Tuning a nanobody against an HPr family phosphocarrier protein

The starting design is a 113-residue nanobody that rests its CDR2 and CDR3 loops, along with part of its framework, against an HPr family phosphocarrier protein from a Lachnospiraceae bacterium. All structures here, and all verdicts on whether binding rises, falls or holds, are computed rather than measured.

Target sequence: MTDIPVLLNDKDQIEKFVQINSSLECQVDVSDGRISINGKSIIGLLSLSLFDPLHVSLIGENINVSKVVSAYKKYNLIA

Starting nanobody: QVQLQESGGGLVQAGGSLRLSCAASGNILSRNPAGWYRQAPGKEREFVAAIFLDGTTYYADSVKGRFTISRDNAKNTVYLQMNSLKPEDTAVYYCASYLGRYWGQGTQVTVSS

In silico complex, binder last:
Amino acid sequence: MTDIPVLLNDKDQIEKFVQINSSLECQVDVSDGRISINGKSIIGLLSLSLFDPLHVSLIGENINVSKVVSAYKKYNLIA
Amino acid sequence: QVQLQESGGGLVQAGGSLRLSCAASGNILSRNPAGWYRQAPGKEREFVAAIFLDGTTYYADSVKGRFTISRDNAKNTVYLQMNSLKPEDTAVYYCASYLGRYWGQGTQVTVSS
């Protein structure tokens, strides 16, 4: 199970994060330590405490984790 | 020192309306995203509505078409207009700013059938 730390500081980062996740075929779970939500859902993300780093898990088979991490880094989403 | 204070809660009959207000010391609500959350006893806090600096709004599916979030930057105040209230809307409503960094103490909304 992956655990990618992500920090979302503004609207643009939140929207880009959802865009990246929505392009993935795998399930994307995002947790603030209290609950987990669908990382492809902007409403789901707004239920989390976004001030603190989030924990991203990629669920599925044959996931290119390094490619996902690189996409997050390109837009300064990695905590 | 940042303080958020909710007001406007109370007891209302199903189908009724309430308007919640959230006031802040300083300018935190005028410079940051703001939102409303609610928590019923024994349940997890849930997202209700958010407003961003560019005016973009988001709503939980359970309140879309019934609730409207707005902001008055001159007054450093955020509002939640709640129409067509249902018993399932009963909860403590919290105002939050800066992506959940600052929270109010909550205001009780009770909707009787």
């Amino acid at each position: 199970m992956t655990d990618i730390p992500v920090l979302l500081n503004d609207k643009d980062q939140i929207e880009k994060f959802v865009q990246i996740n929505s392009s993935l075929e795998c399930q994307v779970d995002v947790s603030d330590g209290r609950i987990s939500i669908n990382g492809k859902s902007i409403i789901g993300l707004l239920s989390l405490s976004l001030f603190d780093p989030l924990h991203v898990s990629l669920i599925g088979e044959n996931i290119n984790v390094s490619k996902v991490v690189s996409a997050y880094k390109k837009y300064n989403l990695i905590a | 020192q940042v303080q958020l204070q909710e007001s406007g809660g109370g007891l209302v009959q199903a189908g009724g309306s309430l308007r919640l207000s959230c006031a802040a010391s300083g300018n935190i609500l005028s410079r940051n995203p703001a939102g409303w959350y609610r928590q019923a006893p024994g349940k997890e806090r849930e997202f209700v509505a958010a407003i961003f600096l560019d005016g973009t709004t988001y709503y939980a599916d359970s309140v879309k078409g019934r609730f409207t979030i707005s902001r008055d930057n001159a007054k450093n105040t955020v509002y939640l207009q709640m129409n067509s209230l249902k018993p399932e809307d009963t909860a403590v409503y919290y105002c939050a700013s800066y992506l959940g960094r600052y929270w109010g103490q909550g205001t009780q909304v009770t909707v009787s059938s």

Numbering runs sequentially along each chain, without an antibody scheme. The binder's Phe47 and Tyr58 cover a hydrophobic helical patch around target Ile43 and Leu46, while its Phe52, Asp54 and Thr56 gather around target Lys11. In CDR3, Leu99 forms backbone hydrogen bonds with target Leu50 and Phe51, and the binder's Tyr98 and Arg101 lean on that same phenylalanine.

What does L99F do in CDR3? It scores below the starting design. The larger ring reaches target Asp10 and Ile14, but the backbone hydrogen bonds to target Leu50 and Phe51 disappear, and binder Tyr98 leaves Phe51. The extra packing apparently cannot repay those losses, so leucine stays.

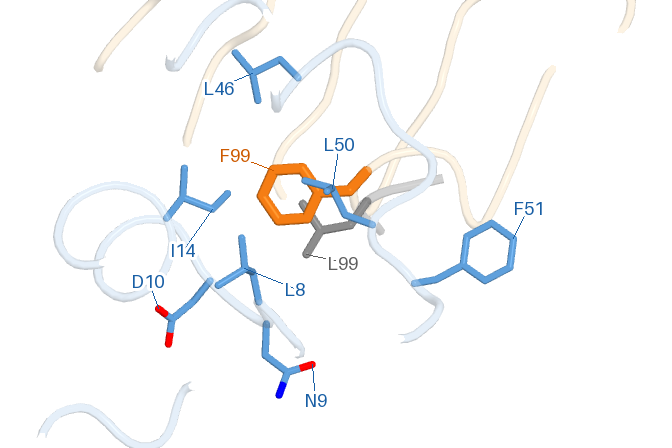
L99F beside target Asn9, Leu50 and Phe51, with the old side chain gray, the new one orange and target residues blue. Here and below, any dashes link polar atoms that lie close in one sampled model; the description keeps to bonds found in a majority of the models.

How does Y98F fare next door? It underperforms the starting design in silico and is dropped. Tyrosine rests against target Phe51, whereas the variant has no reliably modelled position on the target. Only a hydroxyl is removed, so polarity may matter, though the contacts do not show why.

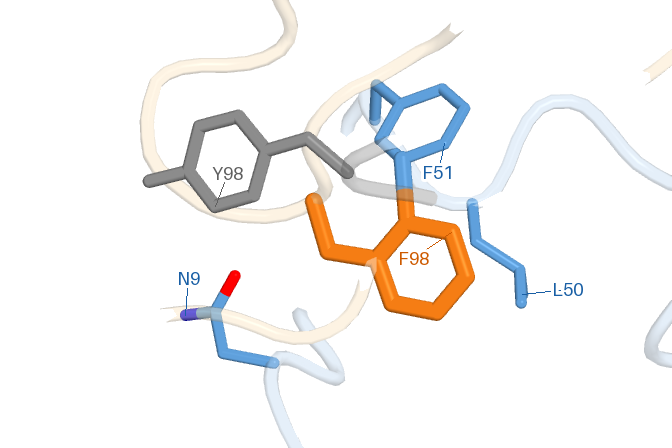
Y98F with target Asn9, Leu50 and Phe51.

What about P33F in CDR1? This substitution is predicted to improve binding greatly, and the variant becomes the current lead. Proline makes no lasting contact, but phenylalanine reaches target Leu46, and binder Leu99 gains packing against target Phe51. The ring probably fills vacant space over the hydrophobic patch.

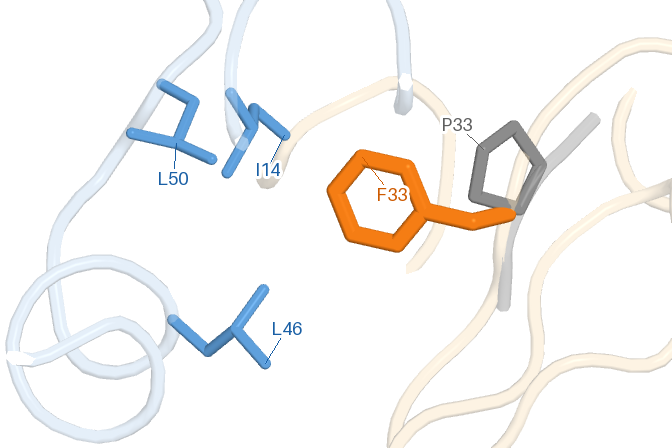
P33F with target Ile14, Leu46 and Leu50.

What happens with R101G in CDR3? The variant scores far below the current lead. Arginine lies against target Phe51; glycine loses that contact, and binder Leu99 also stops packing there. Removing the long side chain may both uncover the target's ring and loosen the loop.

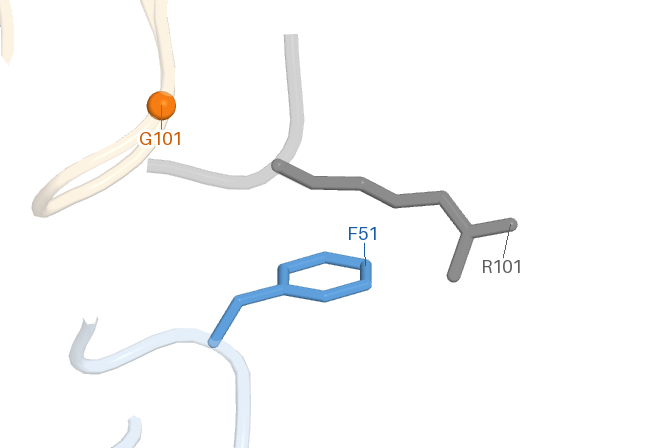
R101G with target Phe51.

How does F52N affect CDR2? It is computed to be strongly unfavorable. Phenylalanine sits against target Lys11 and Ile14, while asparagine leaves the complex without a dependable model. A small polar amide is probably a poor partner for isoleucine and the hydrocarbon stem of lysine.

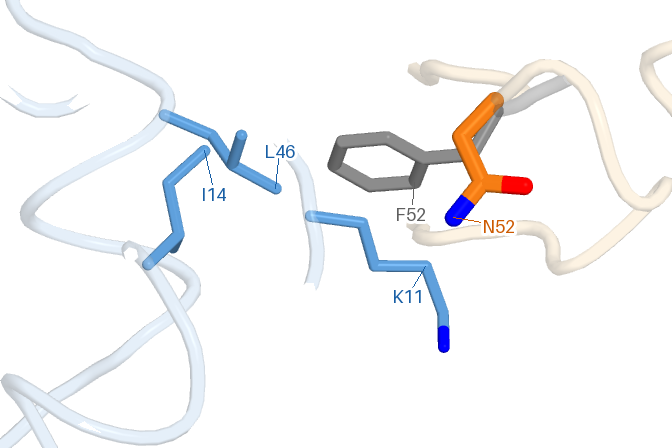
F52N laid onto the earlier design's pose, with target Lys11, Ile14 and Leu46.

What comes of R101W? It is predicted to impair binding severely. Tryptophan still meets target Phe51, as arginine does, but the binder shifts: its Tyr98 loses Phe51, and its Leu99 loses the backbone bonds to the target loop. The bulky ring seems to fit only at its neighbors' expense, and arginine is retained.

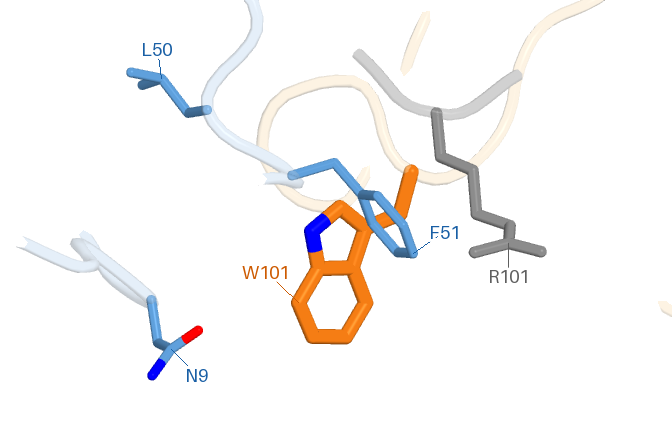
R101W with target Asn9, Leu50 and Phe51.

Where does Y59T, in CDR2, land? It scores about level with the current lead and is not adopted. Tyrosine and threonine both merely graze target Ile43, which suggests that this side chain contributes little to the interface.

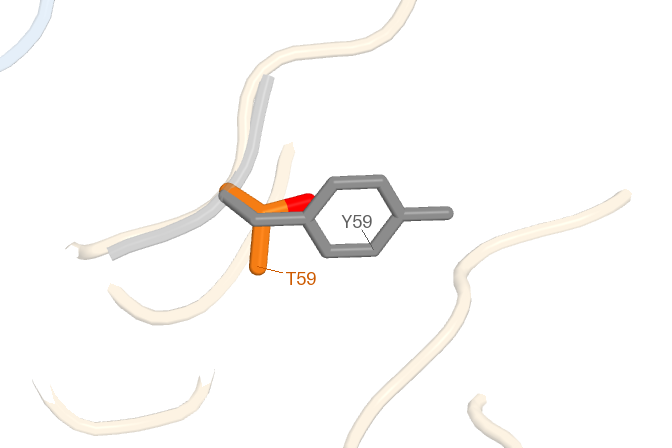
Y59T, with no target residue near enough to be drawn.

What is the effect of Y98Q? Predicted binding is essentially unchanged, and the lead keeps tyrosine. Glutamine only brushes target Phe51, so tyrosine's closer packing looks dispensable. Together with Y98F, this hints that a polar group matters more than a ring, although that earlier variant lacked binder Phe33.

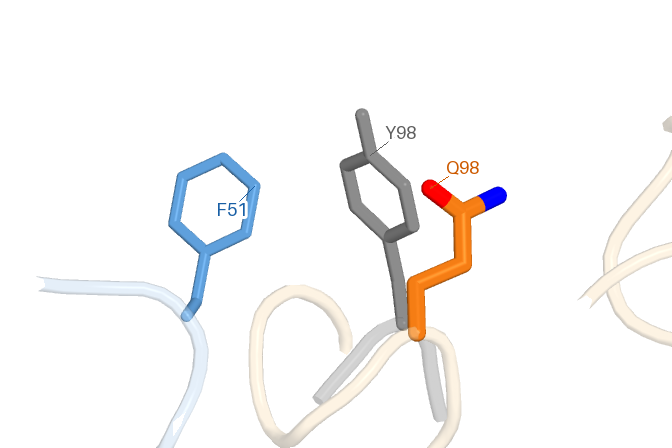
Y98Q with target Phe51.

How does the design respond to A50W in CDR2? It underperforms the current lead in silico by a wide margin. Alanine scarcely reaches target Leu46, and tryptophan presses against it, so the contacts alone do not explain the result. Crowding among nearby binder side chains is one possibility.

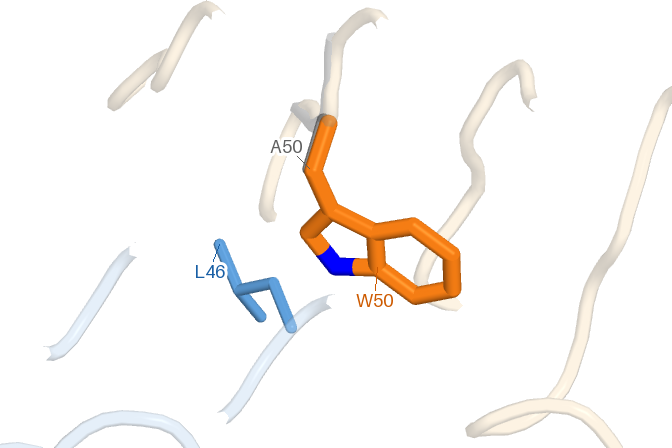
A50W with target Leu46.

What does F52L do? It scores far below the current lead, so phenylalanine remains. The ring's packing against target Lys11 and Ile14 gives way to an uncertain placement of the binder. Since leucine and asparagine both fare poorly, this site probably needs aromatic size or flatness beyond simple hydrophobicity.

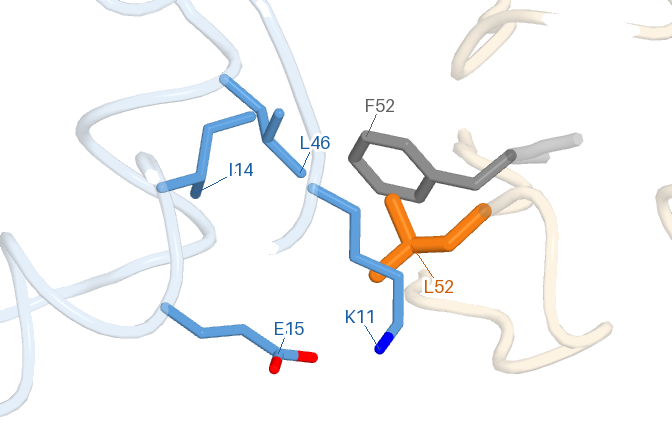
F52L with target Lys11, Ile14, Glu15 and Leu46.

And G100E, in CDR3? The substitution is computed to be highly unfavorable. Glycine lightly touches target Ser49, and glutamate just skims target Phe51. Binder Tyr98 gains packing and a hydrogen bond at target Asn9, but binder Leu99 loses its backbone bonds and its packing against target Leu50. Glutamate appears to pull the loops out of register.

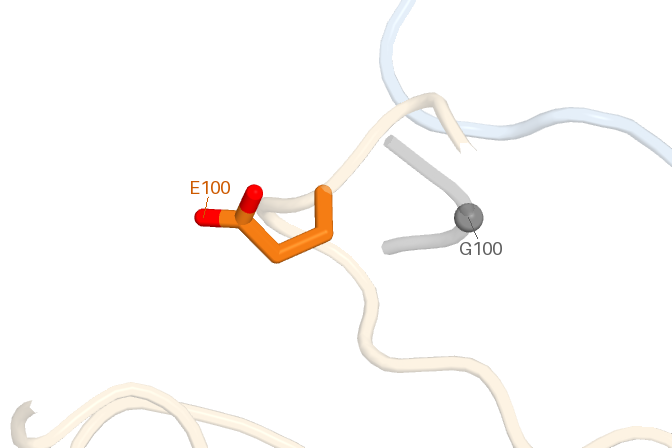
G100E, with the old binder laid onto the new pose and no target residue close enough to draw.

What follows from F33I? It is predicted to impair binding sharply. Phenylalanine covers target Leu46, whereas isoleucine makes only glancing contact with target Ile14. Binder Tyr37 picks up packing against Leu46, apparently too little to replace the ring's reach, and Phe33 is kept.

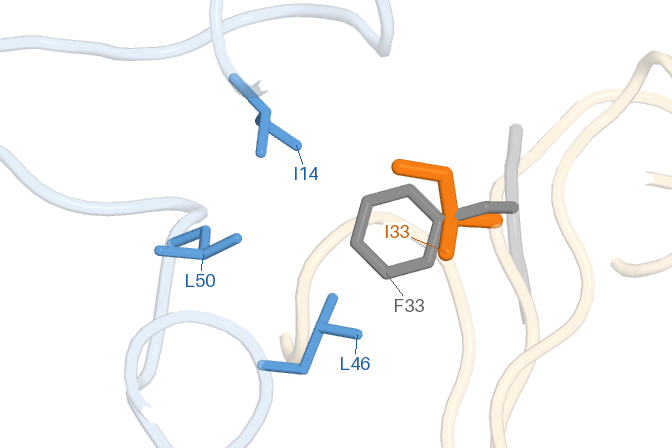
F33I with target Ile14, Leu46 and Leu50.

How does D54G turn out in CDR2? This variant falls far below the current lead in score. Aspartate nestles against target Lys11 and forms a salt bridge with it, while glycine has no steady contact. The missing charge pair is the likeliest cause, perhaps compounded by a more flexible loop.

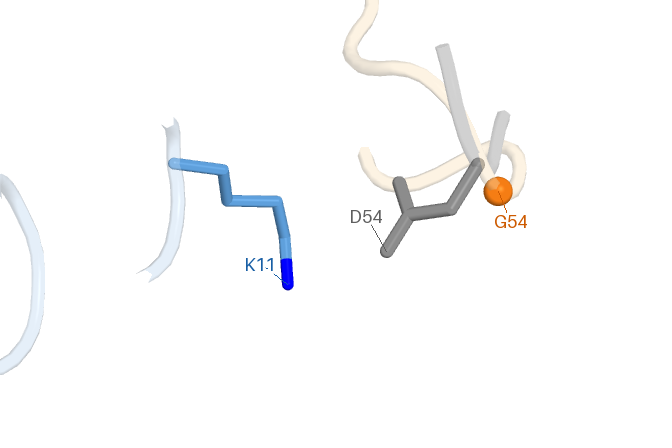
D54G with target Lys11.

What is the result of L99N? It underperforms in silico, and leucine stays. Asparagine preserves the backbone bonds and packing with target Leu50 and Phe51 but loses target Asn9. A polar amide may also suit those hydrophobic neighbors less well. With L99F, this suggests that both size and character count here.

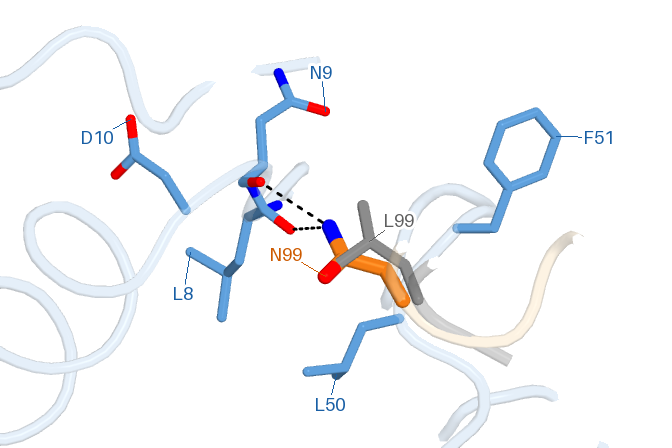
L99N with target Asn9, Leu50 and Phe51.

How does G100N compare? It outperforms the current lead in silico and takes its place. Where glycine only grazes target Ser49, asparagine hydrogen-bonds to the backbone of target Leu46 and Leu48, although binder Phe47 loses contact with target Ser47. Unlike glutamate, the short neutral amide can donate hydrogen bonds to backbone carbonyls, which plausibly explains the gain.

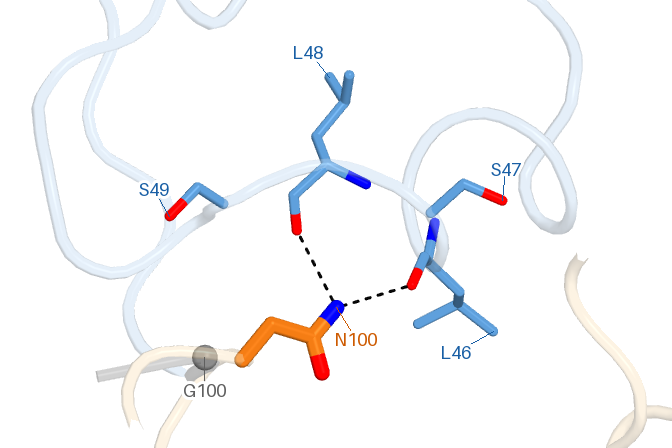
G100N with target Leu46, Ser47, Leu48 and Ser49.

What does N100V do at the same position? It is computed to be very unfavorable, so asparagine is retained. Valine's side chain cannot make the hydrogen bonds to target Leu46 and Leu48, and it finds no stable contact. Binder Asn32 loses a hydrogen bond to target Asn9, and binder Leu99 loses both Asn9 and its backbone bond to target Phe51. The branched side chain may also distort the loop.

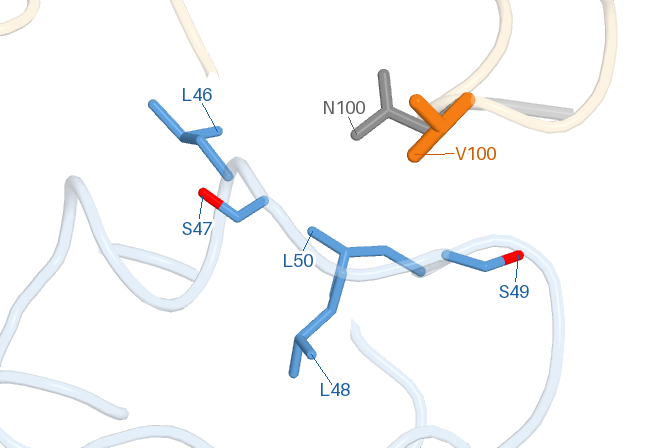
N100V with target Leu46, Leu48, Ser49 and Leu50.

Which design comes out best overall? The one carrying P33F and G100N, which scores far above the start and has a confidently predicted interface.

Final nanobody: QVQLQESGGGLVQAGGSLRLSCAASGNILSRNFAGWYRQAPGKEREFVAAIFLDGTTYYADSVKGRFTISRDNAKNTVYLQMNSLKPEDTAVYYCASYLNRYWGQGTQVTVSS

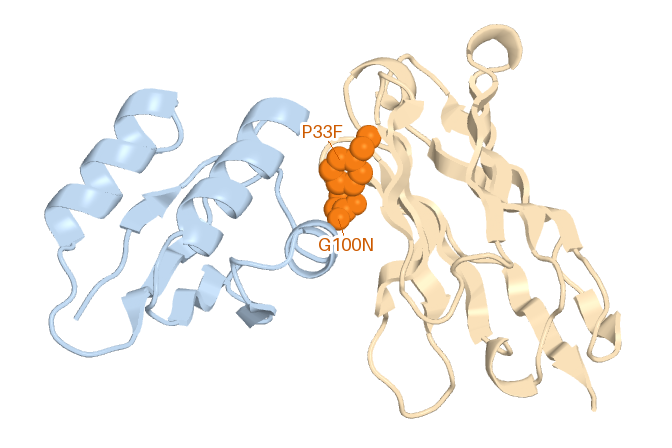
The final complex, with the target pale blue, the binder pale orange and the P33F and G100N side chains as orange spheres.

What does this target want from a binder? The predictions favor aromatic cover over the hydrophobic patch around target Leu46, supplied by binder Phe33, Tyr37, Phe47 and Tyr58. Beside target Lys11, they favor phenylalanine at binder position 52 and a negatively charged aspartate at 54. In CDR3, they favor Leu99 with its backbone paired to target Leu50 and Phe51, Asn100 bonding to the target's backbone, and Arg101 lying against target Phe51. Binder position 59 tolerates threonine, and 98 tolerates glutamine.

The predictions argue against shrinking binder residues 33, 52, 54 or 101, placing bulky rings at 50, 99 or 101, removing the hydroxyl at 98, or putting asparagine at 99 or glutamate or valine at 100. Added contact seems worthwhile only when it fits the available space and leaves the backbone pairing of CDR3 intact.